Student: How does a nanobody grip a stretch of beta strands where glutamates lie among nonpolar side chains and small hydroxyl groups? That is the problem posed by this site on a Coenzyme Q-binding protein COQ10 START domain-containing protein from Pseudomonadota.

The target is: MEFEKEVLFPYPAQPIYELVLDIERYPEFLPWVAGATVLERFDDHLTAELVADLKGFRQAFQTVDRFAPHQIIEIRLLNGPFKFLEAVWTFTPKGEGTMVHFSIAFEFSSRLLSMTAGPLFLKAAQMMVDEFLQRARLTLGPVSHPPS

The starting nanobody is: QVQLVESGGGSVQAGGSLRLSCAASGRTSRLKAMAWFRQAPGKERENVAVIILKDGSTYYAESVKGRFTISRDNAKNTVYLQMNSLKPEDTAVYYCAAALAIVDDYGNPIFYQYWGQGTQVTVSS

Co-folded model of the target and the binder:
Amino acid sequence: MEFEKEVLFPYPAQPIYELVLDIERYPEFLPWVAGATVLERFDDHLTAELVADLKGFRQAFQTVDRFAPHQIIEIRLLNGPFKFLEAVWTFTPKGEGTMVHFSIAFEFSSRLLSMTAGPLFLKAAQMMVDEFLQRARLTLGPVSHPPS
Amino acid sequence: QVQLVESGGGSVQAGGSLRLSCAASGRTSRLKAMAWFRQAPGKERENVAVIILKDGSTYYAESVKGRFTISRDNAKNTVYLQMNSLKPEDTAVYYCAAALAIVDDYGNPIFYQYWGQGTQVTVSS
């Protein structure tokens, strides 16, 4: 299963990047995230555990997130019920705003999970950028110089 | 979920030519760029050439400009490195790499998620 989306955010790249990298705050605004914990943090990568809640189905998985400040966050599966999971966020300045690109591909390791959790996780991924945009508007507030 | 397989490496005398190929298979639809890197013994791995898959734009290391050409066969998900006027300094293991994103003003990747096994190029004087 694969999904890509690109949305213009009316904010500079740095605060958007920081919002996406602040993984332990995900349960506050992503309905599908029941838990999020940074396990180890380094200068250019981190490891995290996420607990997905997909209509009562709870799936824990771990990621390694590699990043270059304000430009890219690469997300790869470390452990979990997936054959693979990979996602990329990019943050490209566009005037006073930022073009945010999100790309994800995944497959669950069992056919049963693919048939049950797969469509629900895809729907969560499809809403991801818009949920971050809403969070950005609530936490970053109005911009003194709105993007043009 | 992308496999890269290099071929076309070998030994050649200085001034000669070689053509490297990199076949990409698997989930290639999300790839945004492909590249060649090389690593000589005792040296850091370096980028040699990049091709942007959307528009075919290319970028080269200064040391190979005018001698090397990266190209793509869109129908086969294959990328080539044509290496002309080879020098002993070009002796290295050459790696194919692929990226899911491009991030700088020229569209160059910062991260490459997929790597081939490498192919040896040896240029004798």

Tutor: It has to match both charge and shape. Numbering each chain sequentially, without an antibody scheme, CDR1 residues Arg27, Arg30 and Lys32 form salt bridges with target glutamates, while CDR3 residues Ile110 and Phe111 lie against the patch around target Ala68 and Ile72. Every structure and binding outcome here comes from computation rather than experiment.

Student: With that design as the reference, what do F111L and Q113R in CDR3 do?

Tutor: Computed binding goes down sharply. In the reference, Phe111 covers target Arg66, Phe67, Ala68, Ile72 and Glu74, and Gln113 hydrogen-bonds to that glutamate. The mutant cannot be placed reliably, so its contacts are unknown.

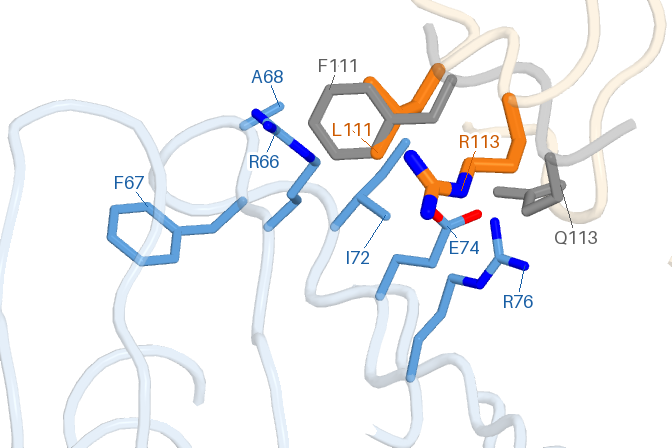
F111L and Q113R are shown near target Ala68, Ile72 and Glu74, with old side chains gray, new ones orange and target residues blue. Throughout, dashed lines are the polar contacts of just the one model drawn; only those that persist from model to model count as bonds in the text.

Student: What about F111E with Y114M?

Tutor: This mutant is expected to be a far weaker binder, with no dependable pose. Glutamate puts charge where a ring was packed, and methionine lacks the hydroxyl with which Tyr114 can bond to target Glu86. Either could matter.

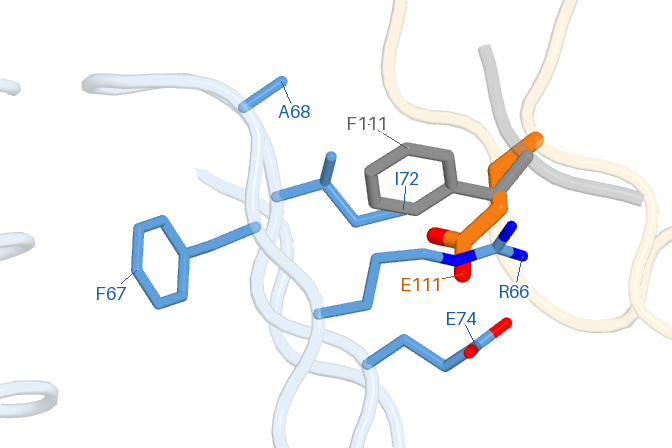
F111E is laid onto the reference pose beside target Ala68, Ile72 and Glu74.

Student: And V103T with D104N, also in CDR3?

Tutor: The pair is predicted to strengthen binding and joins the reference. Val103 rested on target Ile72 and Thr90, whereas Thr103 only grazes Thr92. Asn104 settles against target Thr92, where aspartate had no lasting partner. Binder Ile102 gains a backbone hydrogen bond to target Thr90 and packing against His101, which may outweigh contacts lost elsewhere.

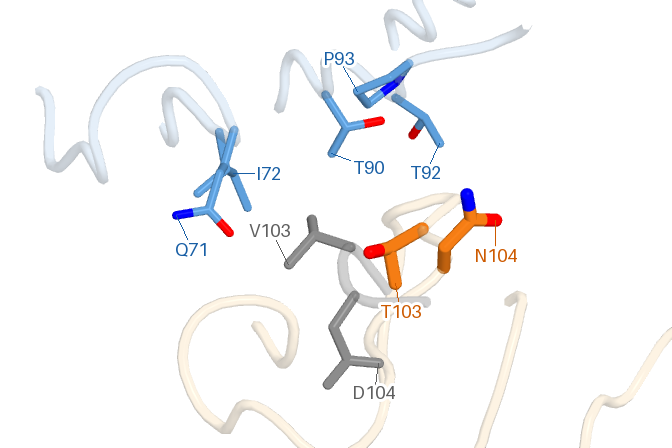
V103T and D104N appear with target Ile72, Thr90 and Thr92.

Student: How do I110A and Y114P compare with that new reference?

Tutor: They are predicted to destabilize the complex greatly. Alanine gives up Ile110's packing against target Ala68 and Ile72, and proline loses the hydrogen bond to Glu86. The binder shifts, and CDR1 loses hydrogen bonds too.

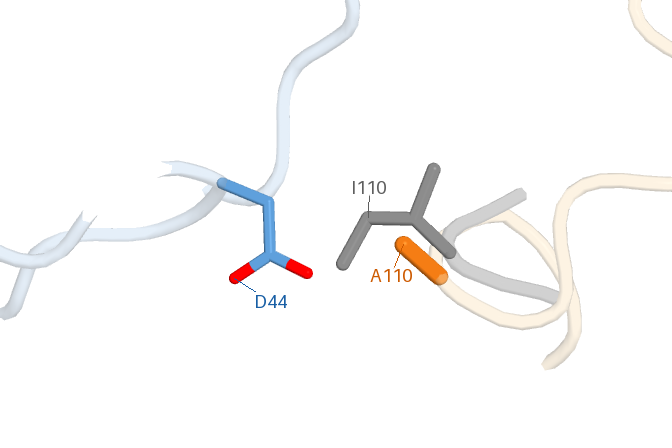
I110A is shown with target Asp44, the old binder laid onto the new pose.

Student: What happens with R30F and F111L?

Tutor: The predicted effect is strongly negative, and no trustworthy pose emerges. Phenylalanine cannot replace Arg30's hydrogen bond to target Ser103. Leucine may also fit poorly where Phe111 now sits, against target Gln71, Ile72 and Thr90.

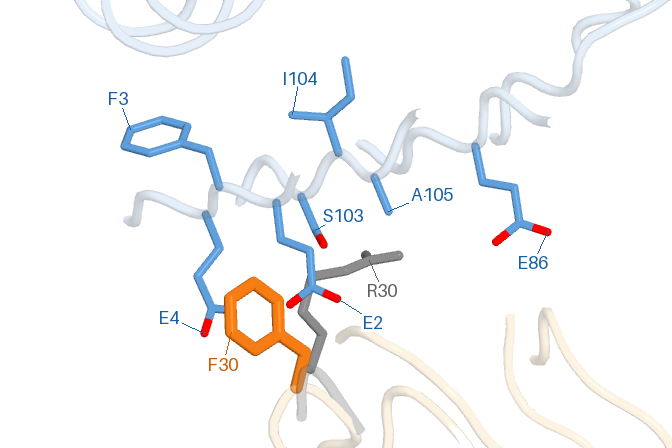
R30F is drawn among target Glu2, Glu86 and Ser103.

Student: Suppose CDR3 takes G107P and I110V?

Tutor: Computed binding goes down. Valine keeps isoleucine's contacts with target Ala68 and Ile72, and binder position 107 has no steady partner either way. However, binder Ile102 and Asn104 lose their hold on target Thr90, His101 and Thr92, perhaps because proline restricts the loop.

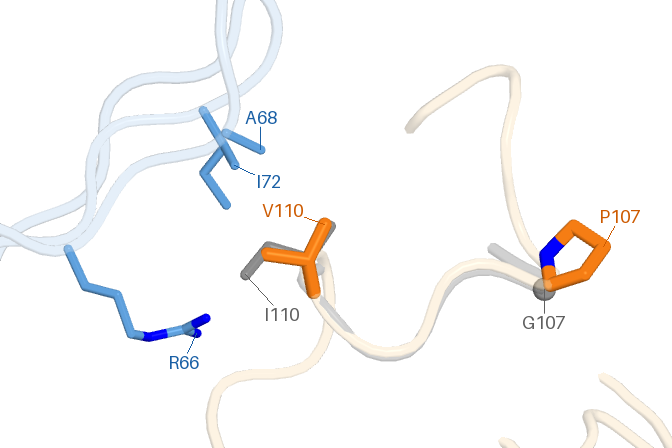
I110V and G107P appear with target Arg66, Ala68 and Ile72.

Student: What do R27Y and R30G do in CDR1?

Tutor: They are predicted to weaken binding. Tyr27 still lies against target Phe84 and bonds to the Met1 backbone, but the salt bridges to Glu2 and Glu107 disappear. Gly30 trades arginine's packing and bond to target Ser103 for a backbone bond to Glu2. Removing positive charge beside these glutamates is a plausible cost.

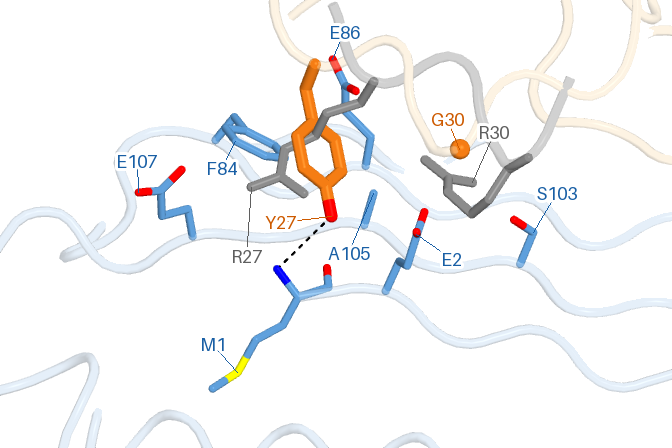
R27Y and R30G are shown with target Met1, Glu2, Phe84 and Glu107.

Student: And D105N together with I110V?

Tutor: This mutant is expected to be a stronger binder and becomes the reference. The contacts don't explain why: binder position 105 has no stable partner before or after, and Val110 still meets target Ala68 and Ile72. Shedding a negative charge near an acidic surface might help. Since I110V also accompanied G107P, the partner mutations distinguish those two outcomes.

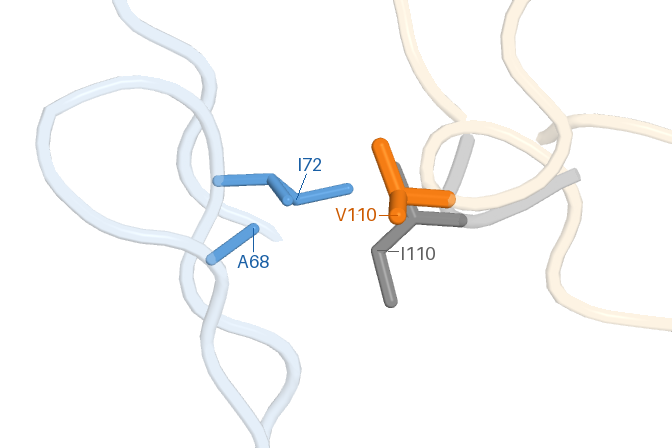
I110V is drawn beside target Ala68 and Ile72.

Student: What follows from R27K and N104D?

Tutor: Computed binding goes down steeply. Arg27 paired with target Glu2 and leaned on Phe84, while lysine merely brushes Glu2. The restored Asp104 hardly reaches target Thr92, and binder Ile102 loses its contacts. Both loops change, so the cause stays ambiguous.

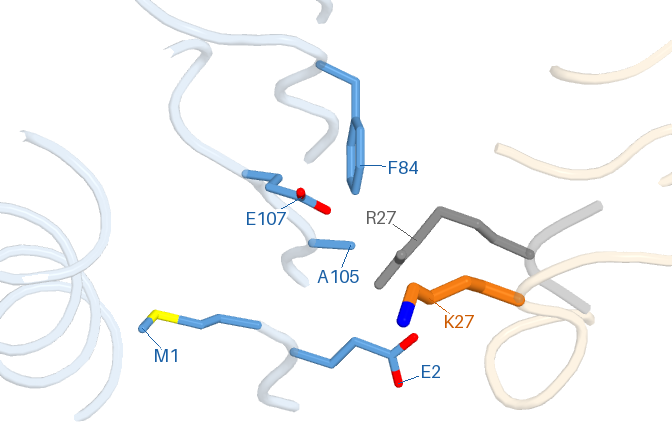
R27K appears near target Glu2, Phe84 and Glu107.

Student: How about Q113H and Y114I?

Tutor: They are predicted to weaken binding severely. Gln113 lay against target Glu74 with its backbone bonded to Arg76, and Tyr114 bonded to target Glu86. Isoleucine's side chain cannot hydrogen-bond, but without a reliable pose that explanation is tentative.

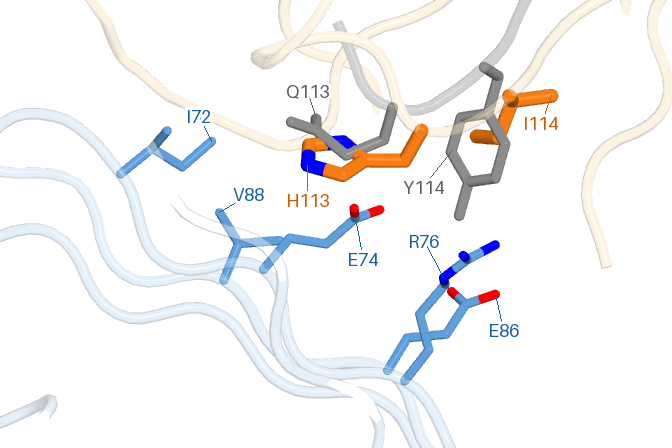
Q113H and Y114I are shown with target Glu74, Arg76 and Glu86.

Student: What about R27T with S29G?

Tutor: Computed binding is essentially unchanged, so the reference stays. Neither new residue keeps a steady contact, although Arg27 met target Glu2 and Phe84, and Ser29 bonded to Glu2. Those contacts seem dispensable here, which casts suspicion on N104D in the earlier pair without isolating it.

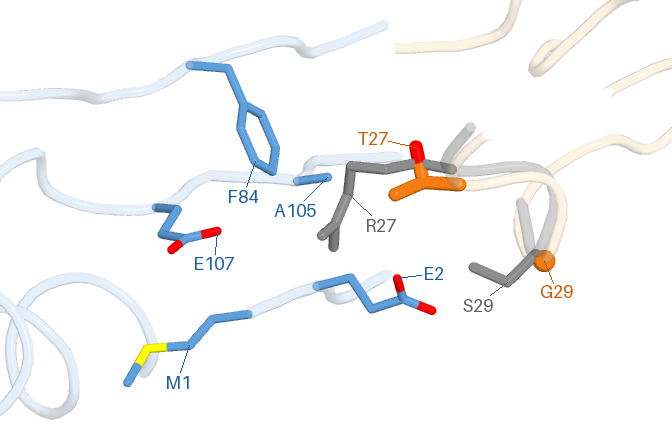
R27T and S29G are drawn near target Glu2 and Phe84.

Student: What do A101N and F111W bring to CDR3?

Tutor: A large negative predicted effect. Asn101 presses on target Thr90, which alanine only skimmed, and Trp111 keeps target Gln71 and Thr90 but loses Ile72. Binder Ile102 and Asn104 lose their contacts, suggesting that the added bulk displaces that stretch.

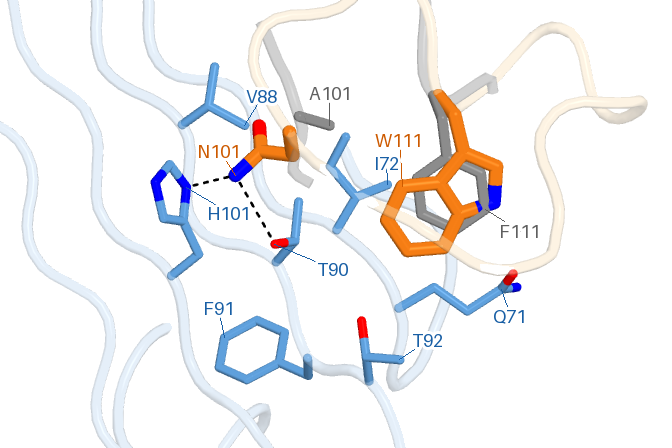
F111W and A101N appear with target Gln71, Ile72 and Thr90.

Student: And R30H with Q113W?

Tutor: This mutant is expected to be a much weaker binder. His30 contacts only target Glu2, giving up arginine's salt bridge to Glu86 and bond to Ser103. Trp113 spreads onto target Glu86 and Val88, but binder Lys32 loses its salt bridge to target Glu4. Wider packing apparently fails to compensate.

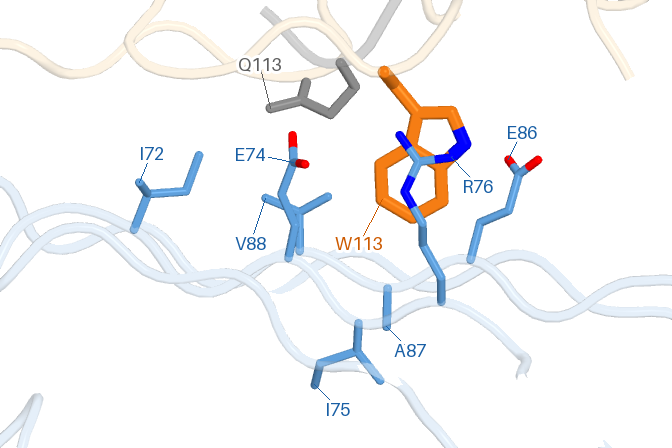
Q113W is shown among target Glu74, Arg76, Glu86 and Val88.

Student: How do L100W and F111V fare?

Tutor: They are predicted to destabilize the complex markedly. In CDR3, Trp100 lies across target Glu86, Val88 and their neighbours, where leucine made only glancing contact. Val111 retains target Ile72 but loses Gln71 and Thr90. The smaller side chain, the bulkier one or both could be responsible.

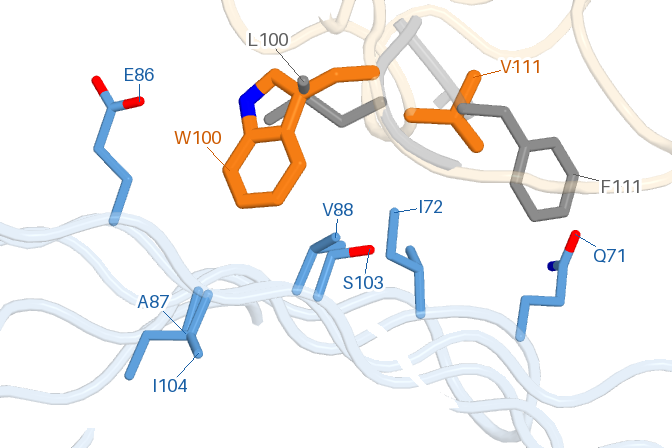
L100W and F111V are drawn with target Gln71, Ile72, Glu86 and Val88.

Student: What about I102F and T103P?

Tutor: Computed binding goes far down. Phe102 loses isoleucine's backbone bond to target Thr90 and its packing against His101, while Pro103 loses threonine's light touch on target Thr92. Binder Asn104 gains hydrogen bonds, so the loop probably rearranges.

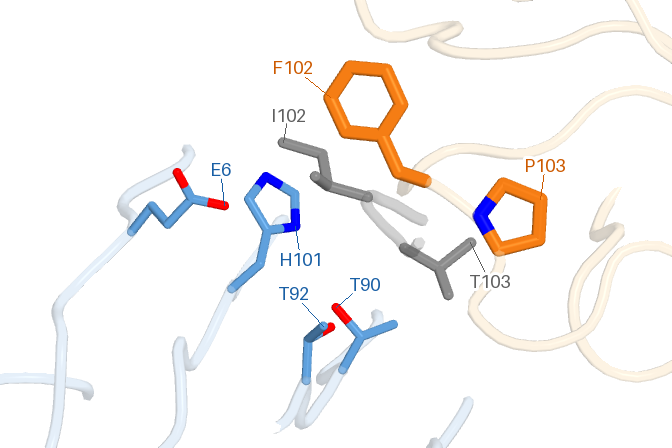
I102F and T103P appear near target Thr90, Thr92 and His101.

Student: Which design comes out best overall?

Tutor: The one carrying V103T, D104N, D105N and I110V, which is expected to be a far stronger binder than the start and has a confidently modelled interface.

Its sequence is: QVQLVESGGGSVQAGGSLRLSCAASGRTSRLKAMAWFRQAPGKERENVAVIILKDGSTYYAESVKGRFTISRDNAKNTVYLQMNSLKPEDTAVYYCAAALAITNNYGNPVFYQYWGQGTQVTVSS

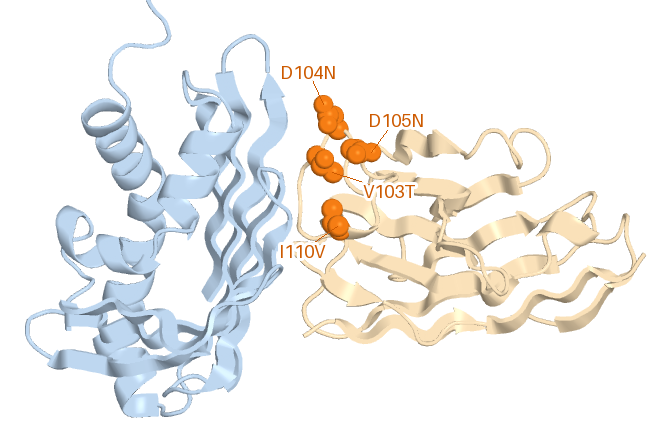
The whole final complex shows the target in pale blue and the binder in pale orange, with side chains that differ from the start as orange spheres.

Student: So what does this target want from a binder?

Tutor: The predictions favor positive charge in CDR1, with Arg30 reaching target Glu86 and Ser103, and Lys32 pairing with target Glu4. Binder positions 27 and 29 tolerate threonine and glycine together.

In CDR3 they favor Ile102 with its backbone bonded to target Thr90, followed by neutral polar residues at binder positions 103 to 105. The patch around target Ile72 suits a branched nonpolar residue at 110 and phenylalanine at 111. Binder Gln113 and Tyr114 supply polar partners for target Glu74, Arg76 and Glu86.

They disfavor mutants that put proline or extra aromatic bulk into CDR3, or replace binder Arg30, Phe111, Gln113 or Tyr114. Because the mutations come in pairs, each preference at a single position remains an inference.